# Designing a nanobody against a RelE family toxin

The target is a type II toxin-antitoxin system RelE family toxin from Marinitoga.

Target sequence: MKIWKWLRLKNSNQKWELHWTKKAYKSFEKIDPKFQKQIKDDLKELINYYNKDVELSLDVKKLKDEGRGFFRLRSGDYRIIFTINHGKLVILIINVMHRKDVYTKKHFK

Starting nanobody, numbered sequentially along the chain: QVQLQESGGGLVQPGGSLRLSCAASGRIFSTDLASWFRQAPGKEREFVAVATWGGGSTFYADSVQGRFTVSRDDAKNTVYLQMNSLKPEDTAVYYCAISRGPPPEERRRYWGQGTQVTVSA

Backbone model:
């Protein structure tokens, strides 16, 4: 896994943190603010699950990616690829794509 | 399937202490969330504490921070809640929970039956 740049979605003390690769953050910045908010709300639910054991309703799938441990969150028309590092308490956002771009680009690099 | 059974509740005076235990009939994985919730009469069930990643990190509701300590013993498949400096407002049924996920096919939440804690002069 390559990590180009990290940005925190929320600074919540020593709790679970959301980090972004440079590629994922740049893709996210290009998204209409309405859908950015939708994605952030879903990612906040994921963080709150680990910090407060809130009930999850997210559409998350474990990807069959030769054991690399990638997950996919469906947030409306967007797909968020992420990993979970339990030892460091980090959810790392690897990529953010519109569903129509999934079949025309490789997004597990 | 995991079945959870709480114990250690009872009647205690304000300022007192209790230690709750939660025994699991199945294996608790290190990536599971082990947590405590409580429900007072006429109120919604509320979050109390969670131990993540084999107990490596713990988080608490503001109302119990500094007074309660959640822990887990992986060898015994048991979760604990040490409750100190108890107050009447801590009176509730306390529930143990194990949460597994996030993928839907792995997503599970198991609840215990609850143990009554009453803090009264």
């Amino acid at each position: 896994m390559k990590i180009w740049k990290w940005l925190r979605l929320k600074n919540s003390n020593q709790k679970w943190e959301l980090h972004w690769t440079k590629k994922a953050y740049k893709s996210f910045e290009k998204i209409d603010p309405k859908f950015q908010k939708q994605i952030k709300d879903d990612l906040k639910e994921l963080i709150n699950y680990y910090n407060k054991d809130v009930e999850l309703s997210l559409d998350v799938k474990k990807l069959k990616d030769e054991g690399r441990g990638f997950f996919r969150l469906r947030s409306g028309d967007y797909r968020i690829i992420f990993t979970i590092n339990h030892g460091k308490l980090v959810i790392l956002i690897i990529n953010v794509m519109h569903r129509k771009d999934v079949y025309t680009k490789k997004h597990f690099k | 399937q995991v079945q959870l059974q709480e114990s250690g509740g009872g009647l205690v005076q304000p300022g007192g202490s209790l230690r709750l235990s939660c025994a699991a009939s199945g294996r608790i994985f290190s990536t599971d969330l082990a947590s405590w919730f409580r429900q007072a009469p006429g109120k919604e069930r509320e979050f109390v504490a969670v131990a993540t990643w084999g107990g490596g990190s713990t988080f608490y509701a503001d109302s119990v921070q500094g007074r309660f300590t959640v822990s887990r013993d992986d060898a015994k498949n048991t979760v604990y809640l040490q409750m100190n400096s108890l107050k009447p407002e801590d009176t509730a049924v306390y529930y143990c929970a194990i949460s597994r996920g996030p993928p839907p096919e792995e997503r599970r939440r198991y609840w215990g039956q609850g143990t009554q804690v009453t803090v009264s002069a």

All structures and outcomes here come from computation, and none has been measured by experiment.

## Trial 1: E105Y/R107Y

E105Y/R107Y, in the binder's CDR3, underperforms the starting design by a wide margin in silico. Glu105 has no steady contact, whereas Arg107 rests on target Leu56 and hydrogen-bonds to the backbone of target Leu58. The variant cannot be placed reliably. Losing arginine's long, flexible hydrogen-bond donor may matter, but neither swap is isolated.

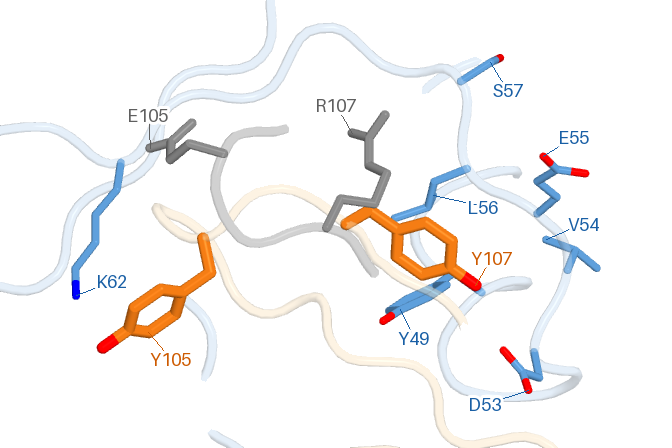
E105Y/R107Y laid onto the earlier pose near target Leu56 and Ser57, with old side chains gray, new ones orange and target residues blue. Only one of the repeated predictions is pictured each time, with dashes for its possible hydrogen bonds; some don't hold up in repeat predictions, and the text doesn't count them.

## Trial 2: P103T

P103T strongly outperforms the starting design in silico and becomes the baseline. In CDR3, Pro103 touches only target Phe71; threonine keeps that contact and adds target Val60 and Lys61. Binder Pro102 now reaches Phe71 too. Removing proline's ring plausibly lets the loop settle against this largely nonpolar patch.

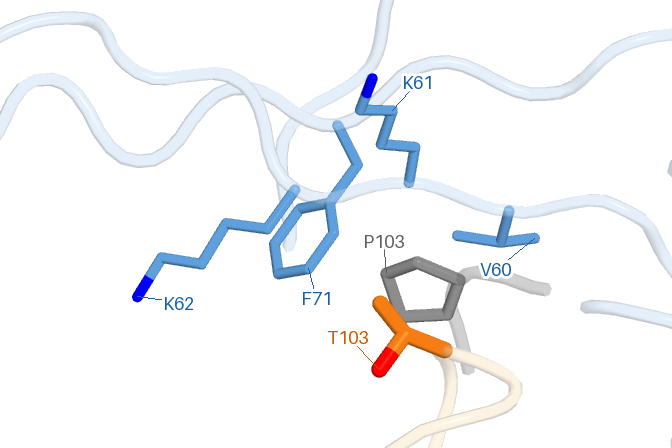
P103T with target Val60, Lys61 and Phe71.

## Trial 3: L33E

With L33E, the design falls far below the baseline in silico. Leu33 in CDR1 lies against target Tyr49, Tyr50 and Asp53, and the glutamate variant has no dependable pose. A charged group is probably a poor replacement for a hydrocarbon beside these aromatic rings.

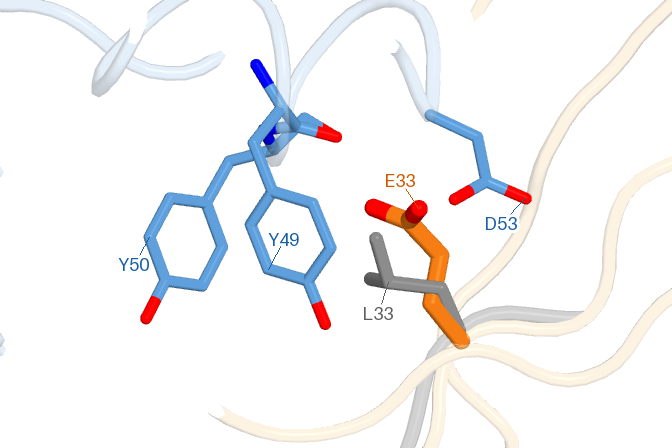
L33E laid onto the earlier pose, with target Tyr49, Tyr50 and Asp53.

## Trial 4: V50A

V50A underperforms heavily in silico. Binder Val50, in CDR2, only grazes the target from Tyr50 to Asp53, yet alanine leaves the binding mode uncertain. Such light contacts do not explain so large a loss.

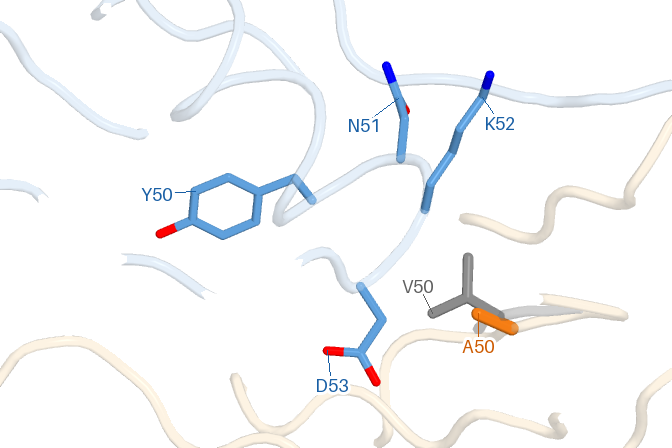
V50A laid onto the earlier pose, beside target Tyr50 through Asp53.

## Trial 5: T58G/S99D

The pair T58G/S99D markedly underperforms in silico. Thr58 in CDR2 touches target Leu9 and shares a backbone hydrogen bond with target Gln14. Ser99 in CDR3 meets target Tyr49 and hydrogen-bonds to Asp53. No convincing complex emerges. Glycine could loosen CDR2, and aspartate cannot normally donate serine's hydrogen bond, so either might be responsible.

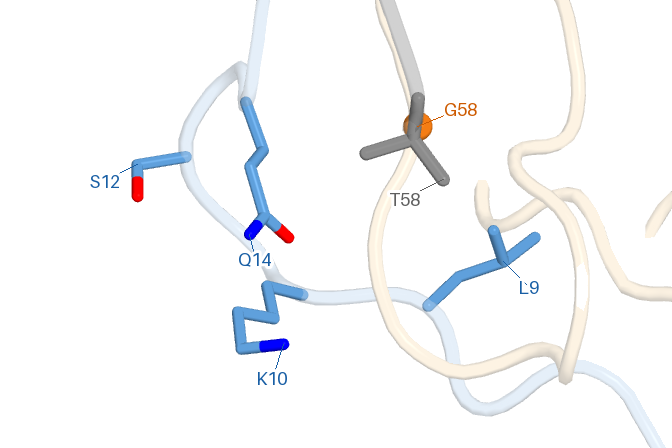
T58G laid onto the earlier pose, with target Leu9 and Gln14.

## Trial 6: S99G/P102I

S99G/P102I, both in CDR3, also underperforms badly in silico. Glycine removes the hydroxyl that bonds to target Asp53, while isoleucine replaces a proline nestled against target Val60, Phe71 and Ile84. The variant lacks a trustworthy pose, so whether isoleucine suits that hydrophobic patch remains open.

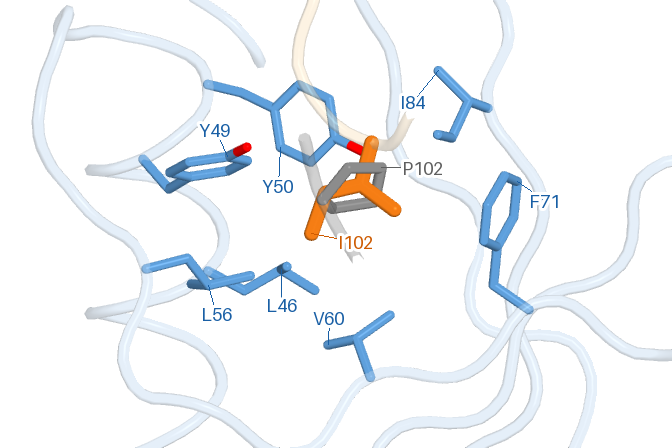
P102I with target Val60, Phe71 and Ile84.

## Trial 7: G55Y/R109H

In silico, G55Y/R109H trails the baseline by a long way. Gly55 in CDR2 makes no lasting contact. Arg109 in CDR3 engages target Asp53 through a salt bridge and a hydrogen bond to its backbone. The variant's placement is unresolved. Shorter, mostly neutral histidine would struggle to replace arginine, though tyrosine's bulk may also contribute.

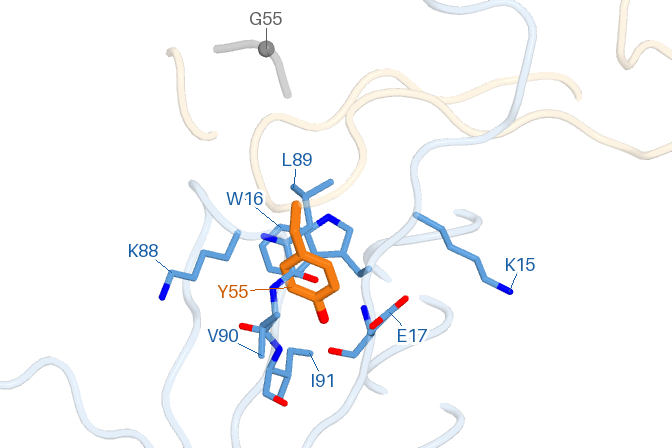
G55Y laid onto the earlier pose, near target Trp16 and Leu89.

## Trial 8: S35N

S35N substantially underperforms in silico. Ser35 in CDR1 hydrogen-bonds to target Asp53, but asparagine makes no steady contact, and the binder shifts. Binder Leu33 trades target Tyr49 and Asp53 for Trp16, and framework Phe47 leaves target Lys52. A new salt bridge from framework Arg45 to Asp53 does not compensate. Polarity alone seems insufficient here; serine's size and geometry probably matter.

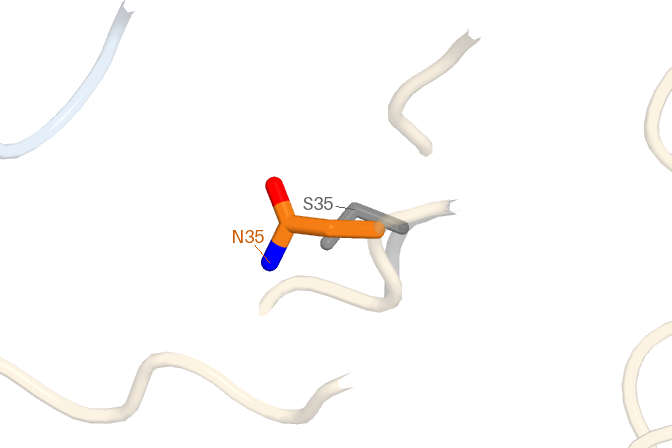
S35N, with the old binder laid onto the new pose and no target residue close enough to draw.

## Trial 9: L33R/S99T

Combining L33R/S99T gives a design that underperforms severely in silico. Both original binder residues touch target Tyr49 and Asp53, and without them no clear pose is found. Arginine brings charge to a packing position, while threonine keeps the hydroxyl but adds a methyl group. Their effects cannot be separated here.

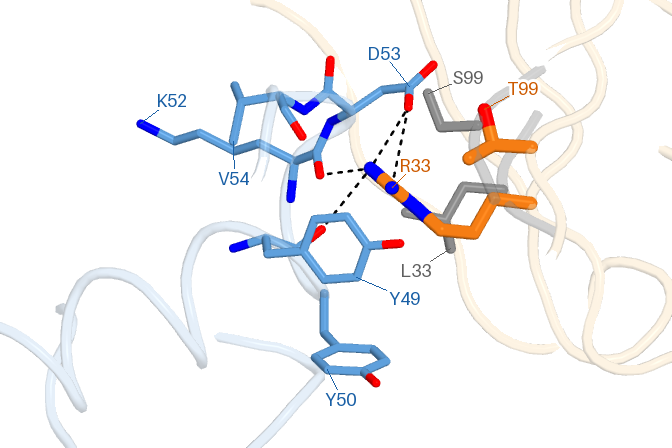
L33R/S99T with target Tyr49, Tyr50 and Asp53.

## Trial 10: S99G

On its own, S99G greatly underperforms in silico. Glycine has no side chain to meet target Tyr49 or bond to Asp53, and the predicted complex becomes unreliable. This swap could therefore account for trial 6 without P102I. Together with the aspartate and threonine variants, it suggests a need for a compact hydrogen-bond donor.

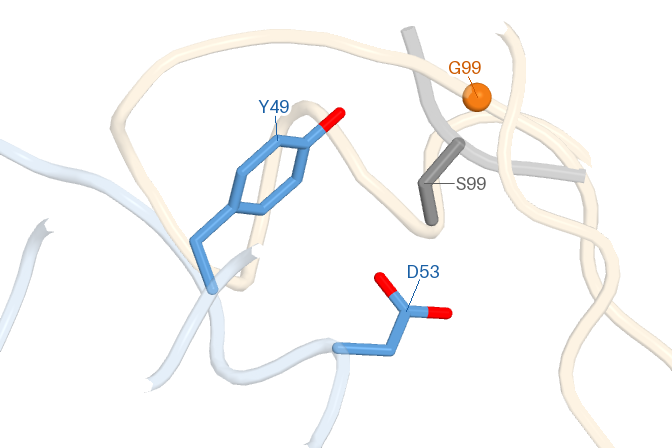
S99G laid onto the earlier pose, with target Tyr49 and Asp53.

## Trial 11: L33I/R107S

L33I/R107S lands far behind the baseline in silico, and no firm pose is obtained. Isoleucine remains hydrophobic but branches closer to the backbone, which may alter the fit against target Tyr49 and Tyr50. Serine is probably too short to reproduce Arg107's contacts with target Leu56 and Leu58. Either could cause the loss.

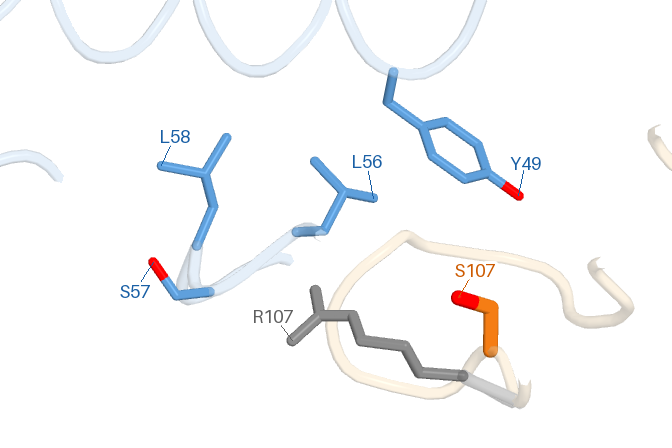
R107S laid onto the earlier pose, with target Leu56 and Leu58.

## Trial 12: F59R/G101E

F59R/G101E underperforms sharply in silico. Phe59 in CDR2 contacts target Asn13, Lys15, Asn51 and Lys52; arginine retains only Lys15 and Asn51. In CDR3, Gly101's backbone hydrogen bond to target Tyr49 gives way to a glutamate salt bridge with target Lys62.

The binder moves, and its Thr58 loses target Leu9 and Gln14. The new charge pair apparently cannot offset these losses, although the responsible swap is unknown.

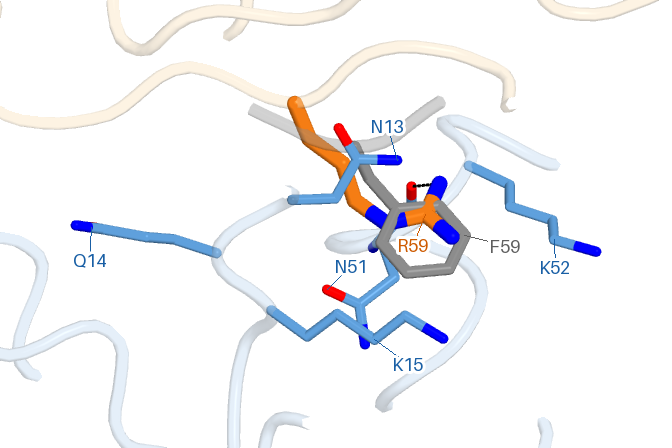
F59R with target Asn13, Lys15, Asn51 and Lys52.

## Trial 13: L33R

Taken alone, L33R underperforms by a large margin in silico. Leucine's packing on target Tyr49, Tyr50 and Asp53 gives way to an uncertain pose, despite arginine's potential to pair with Asp53. Both charges have now fared poorly, suggesting that this position needs nonpolar packing. L33R could also explain trial 9 without S99T.

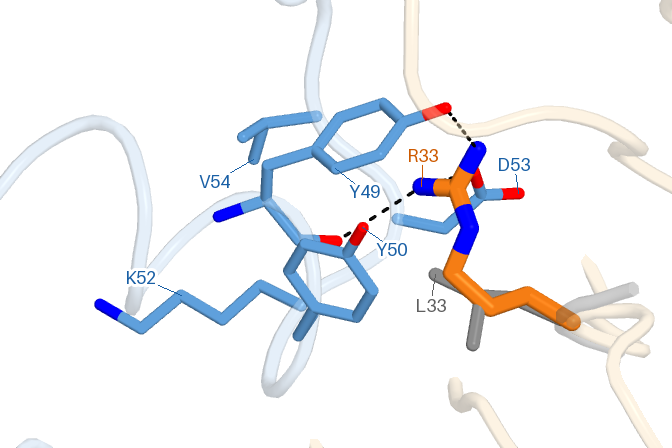
L33R with target Tyr49, Tyr50 and Asp53.

## Trial 14: F59N/P102L

F59N/P102L outperforms the baseline in silico and replaces it, carrying P103T forward. In CDR2, Asn59 keeps phenylalanine's contact with target Lys15 and forms hydrogen bonds to target Asn13 and the Asn51 backbone. In CDR3, Leu102 keeps proline's contacts with target Phe71 and Ile84, gives up Val60, and adds Tyr49 and Tyr50.

Nearby, binder Val50 settles against target Asn51, and binder Ser57 hydrogen-bonds to target Trp16. Binder Leu33, Thr58 and Thr103 lose contact with target Asp53, Leu9 and Phe71, respectively. An amide plausibly suits the polar patch and leucine the hydrophobic one, but neither swap can be credited alone.

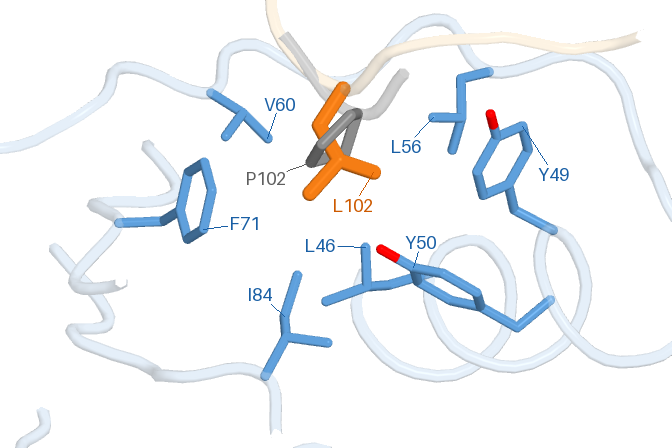
P102L with target Tyr49, Tyr50, Phe71 and Ile84.

## Trial 15: L33D/N59L

Against the new baseline, L33D/N59L underperforms drastically in silico and yields no credible pose. Aspartate puts charge where Leu33 meets target Tyr49 and Tyr50, echoing the earlier charged swaps. Leucine cannot make Asn59's side-chain hydrogen bonds around target Asn13 and Asn51, though its share of the loss is unknown.

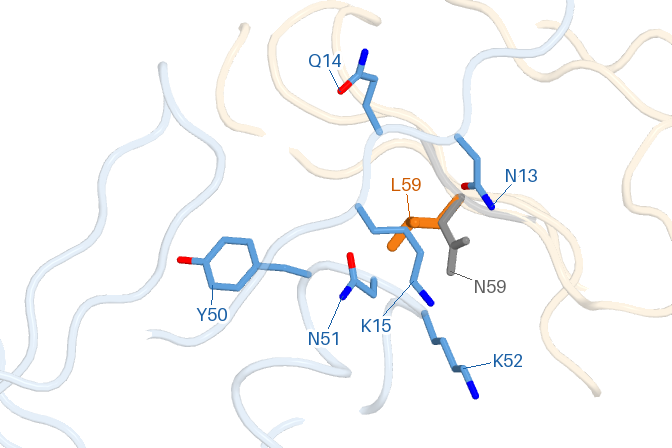
N59L laid onto the earlier pose, with target Asn13, Lys15 and Asn51.

## Trial 16: V50R/T58V

The CDR2 swaps V50R/T58V underperform heavily in silico. Where valine touches target Asn51, Arg50 hydrogen-bonds to the backbones of target Tyr49 and Tyr50 and forms a salt bridge with Asp53. Val58 keeps the backbone bond to target Gln14 and touches Leu9, but loses threonine's hydrogen bond to the target's Ser12 backbone.

Meanwhile, binder Arg109 loses its packing and backbone bond with Asp53, and framework Gln65 loses its bond to target Asn13. The new arginine may compete with an existing partner, although T58V could also be costly.

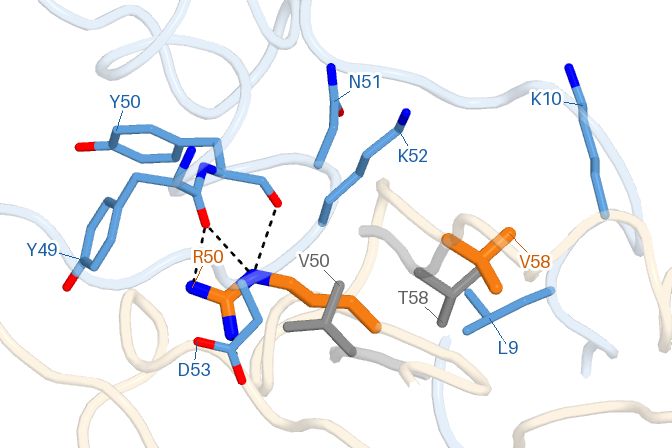
V50R/T58V with target Leu9, Tyr49, Tyr50 and Asp53.

## Trial 17: S35G

S35G leaves the design far below the baseline in silico, with no reliable placement. It removes the CDR1 hydroxyl that bonds to target Asp53. Since larger asparagine also fares poorly, the site appears to need a small, precisely positioned donor.

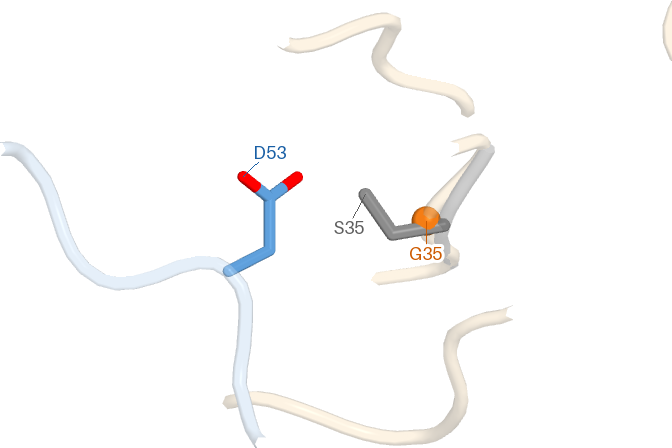
S35G laid onto the earlier pose, with target Asp53.

## Trial 18: S35F/S57R

In silico, S35F/S57R underperforms considerably, and its pose is indeterminate. Phenylalanine replaces the hydroxyl facing target Asp53 with a bulky ring. Arginine replaces CDR2's Ser57, which hydrogen-bonds to target Trp16 and touches Leu89. The other swaps at position 35 make S35F a likely cause, leaving S57R's effect unclear.

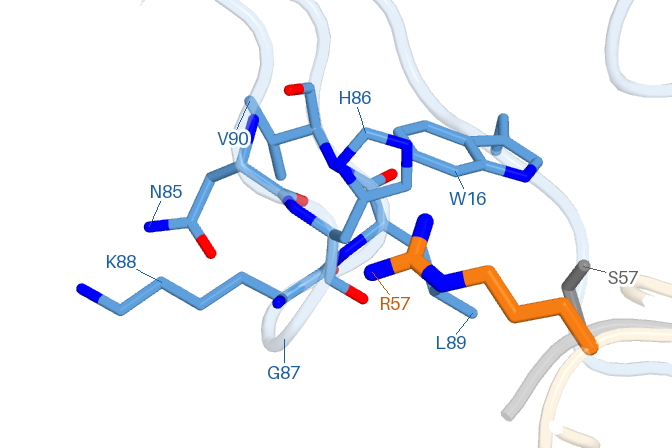
S57R laid onto the earlier pose, with target Trp16 and Leu89.

## The final design

The overall best is the trial 14 design, carrying F59N/P102L/P103T. It far outperforms the start in silico and has a confidently predicted interface.

Final sequence: QVQLQESGGGLVQPGGSLRLSCAASGRIFSTDLASWFRQAPGKEREFVAVATWGGGSTNYADSVQGRFTVSRDDAKNTVYLQMNSLKPEDTAVYYCAISRGLTPEERRRYWGQGTQVTVSA

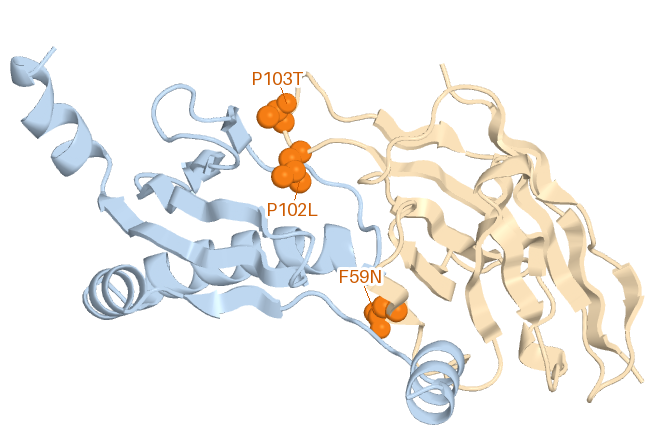
The final complex, with the target pale blue, the binder pale orange and side chains that differ from the start as orange spheres.

## What this target wants from a binder

The predictions favor surrounding target Asp53 with small hydroxyl donors at binder positions 35 and 99, supported by framework Phe37 and a salt bridge from Arg109. Each serine is supported by single swaps, whereas the case for Arg109 rests on its contacts and a paired swap.

They also favor nonpolar packing on target Tyr49 and Tyr50 from binder Leu33 and Leu102, the latter extending to target Phe71 and Ile84. Threonine is preferred to proline at binder position 103, beside target Val60 and Lys61. Binder Gly101 and Arg107 hydrogen-bond to target Tyr49 and Leu58, respectively.

In CDR2, the favored design keeps Val50 and offers short polar side chains, Ser57, Thr58 and Asn59, to the target's Ser12 to Trp16 stretch. Positions 57, 58, 59 and 102 change only in pairs, so those preferences are tentative.

The predictions argue against charge at binder position 33, removing either serine beside Asp53, shrinking Val50, and gaining a salt bridge at the expense of established hydrogen bonds.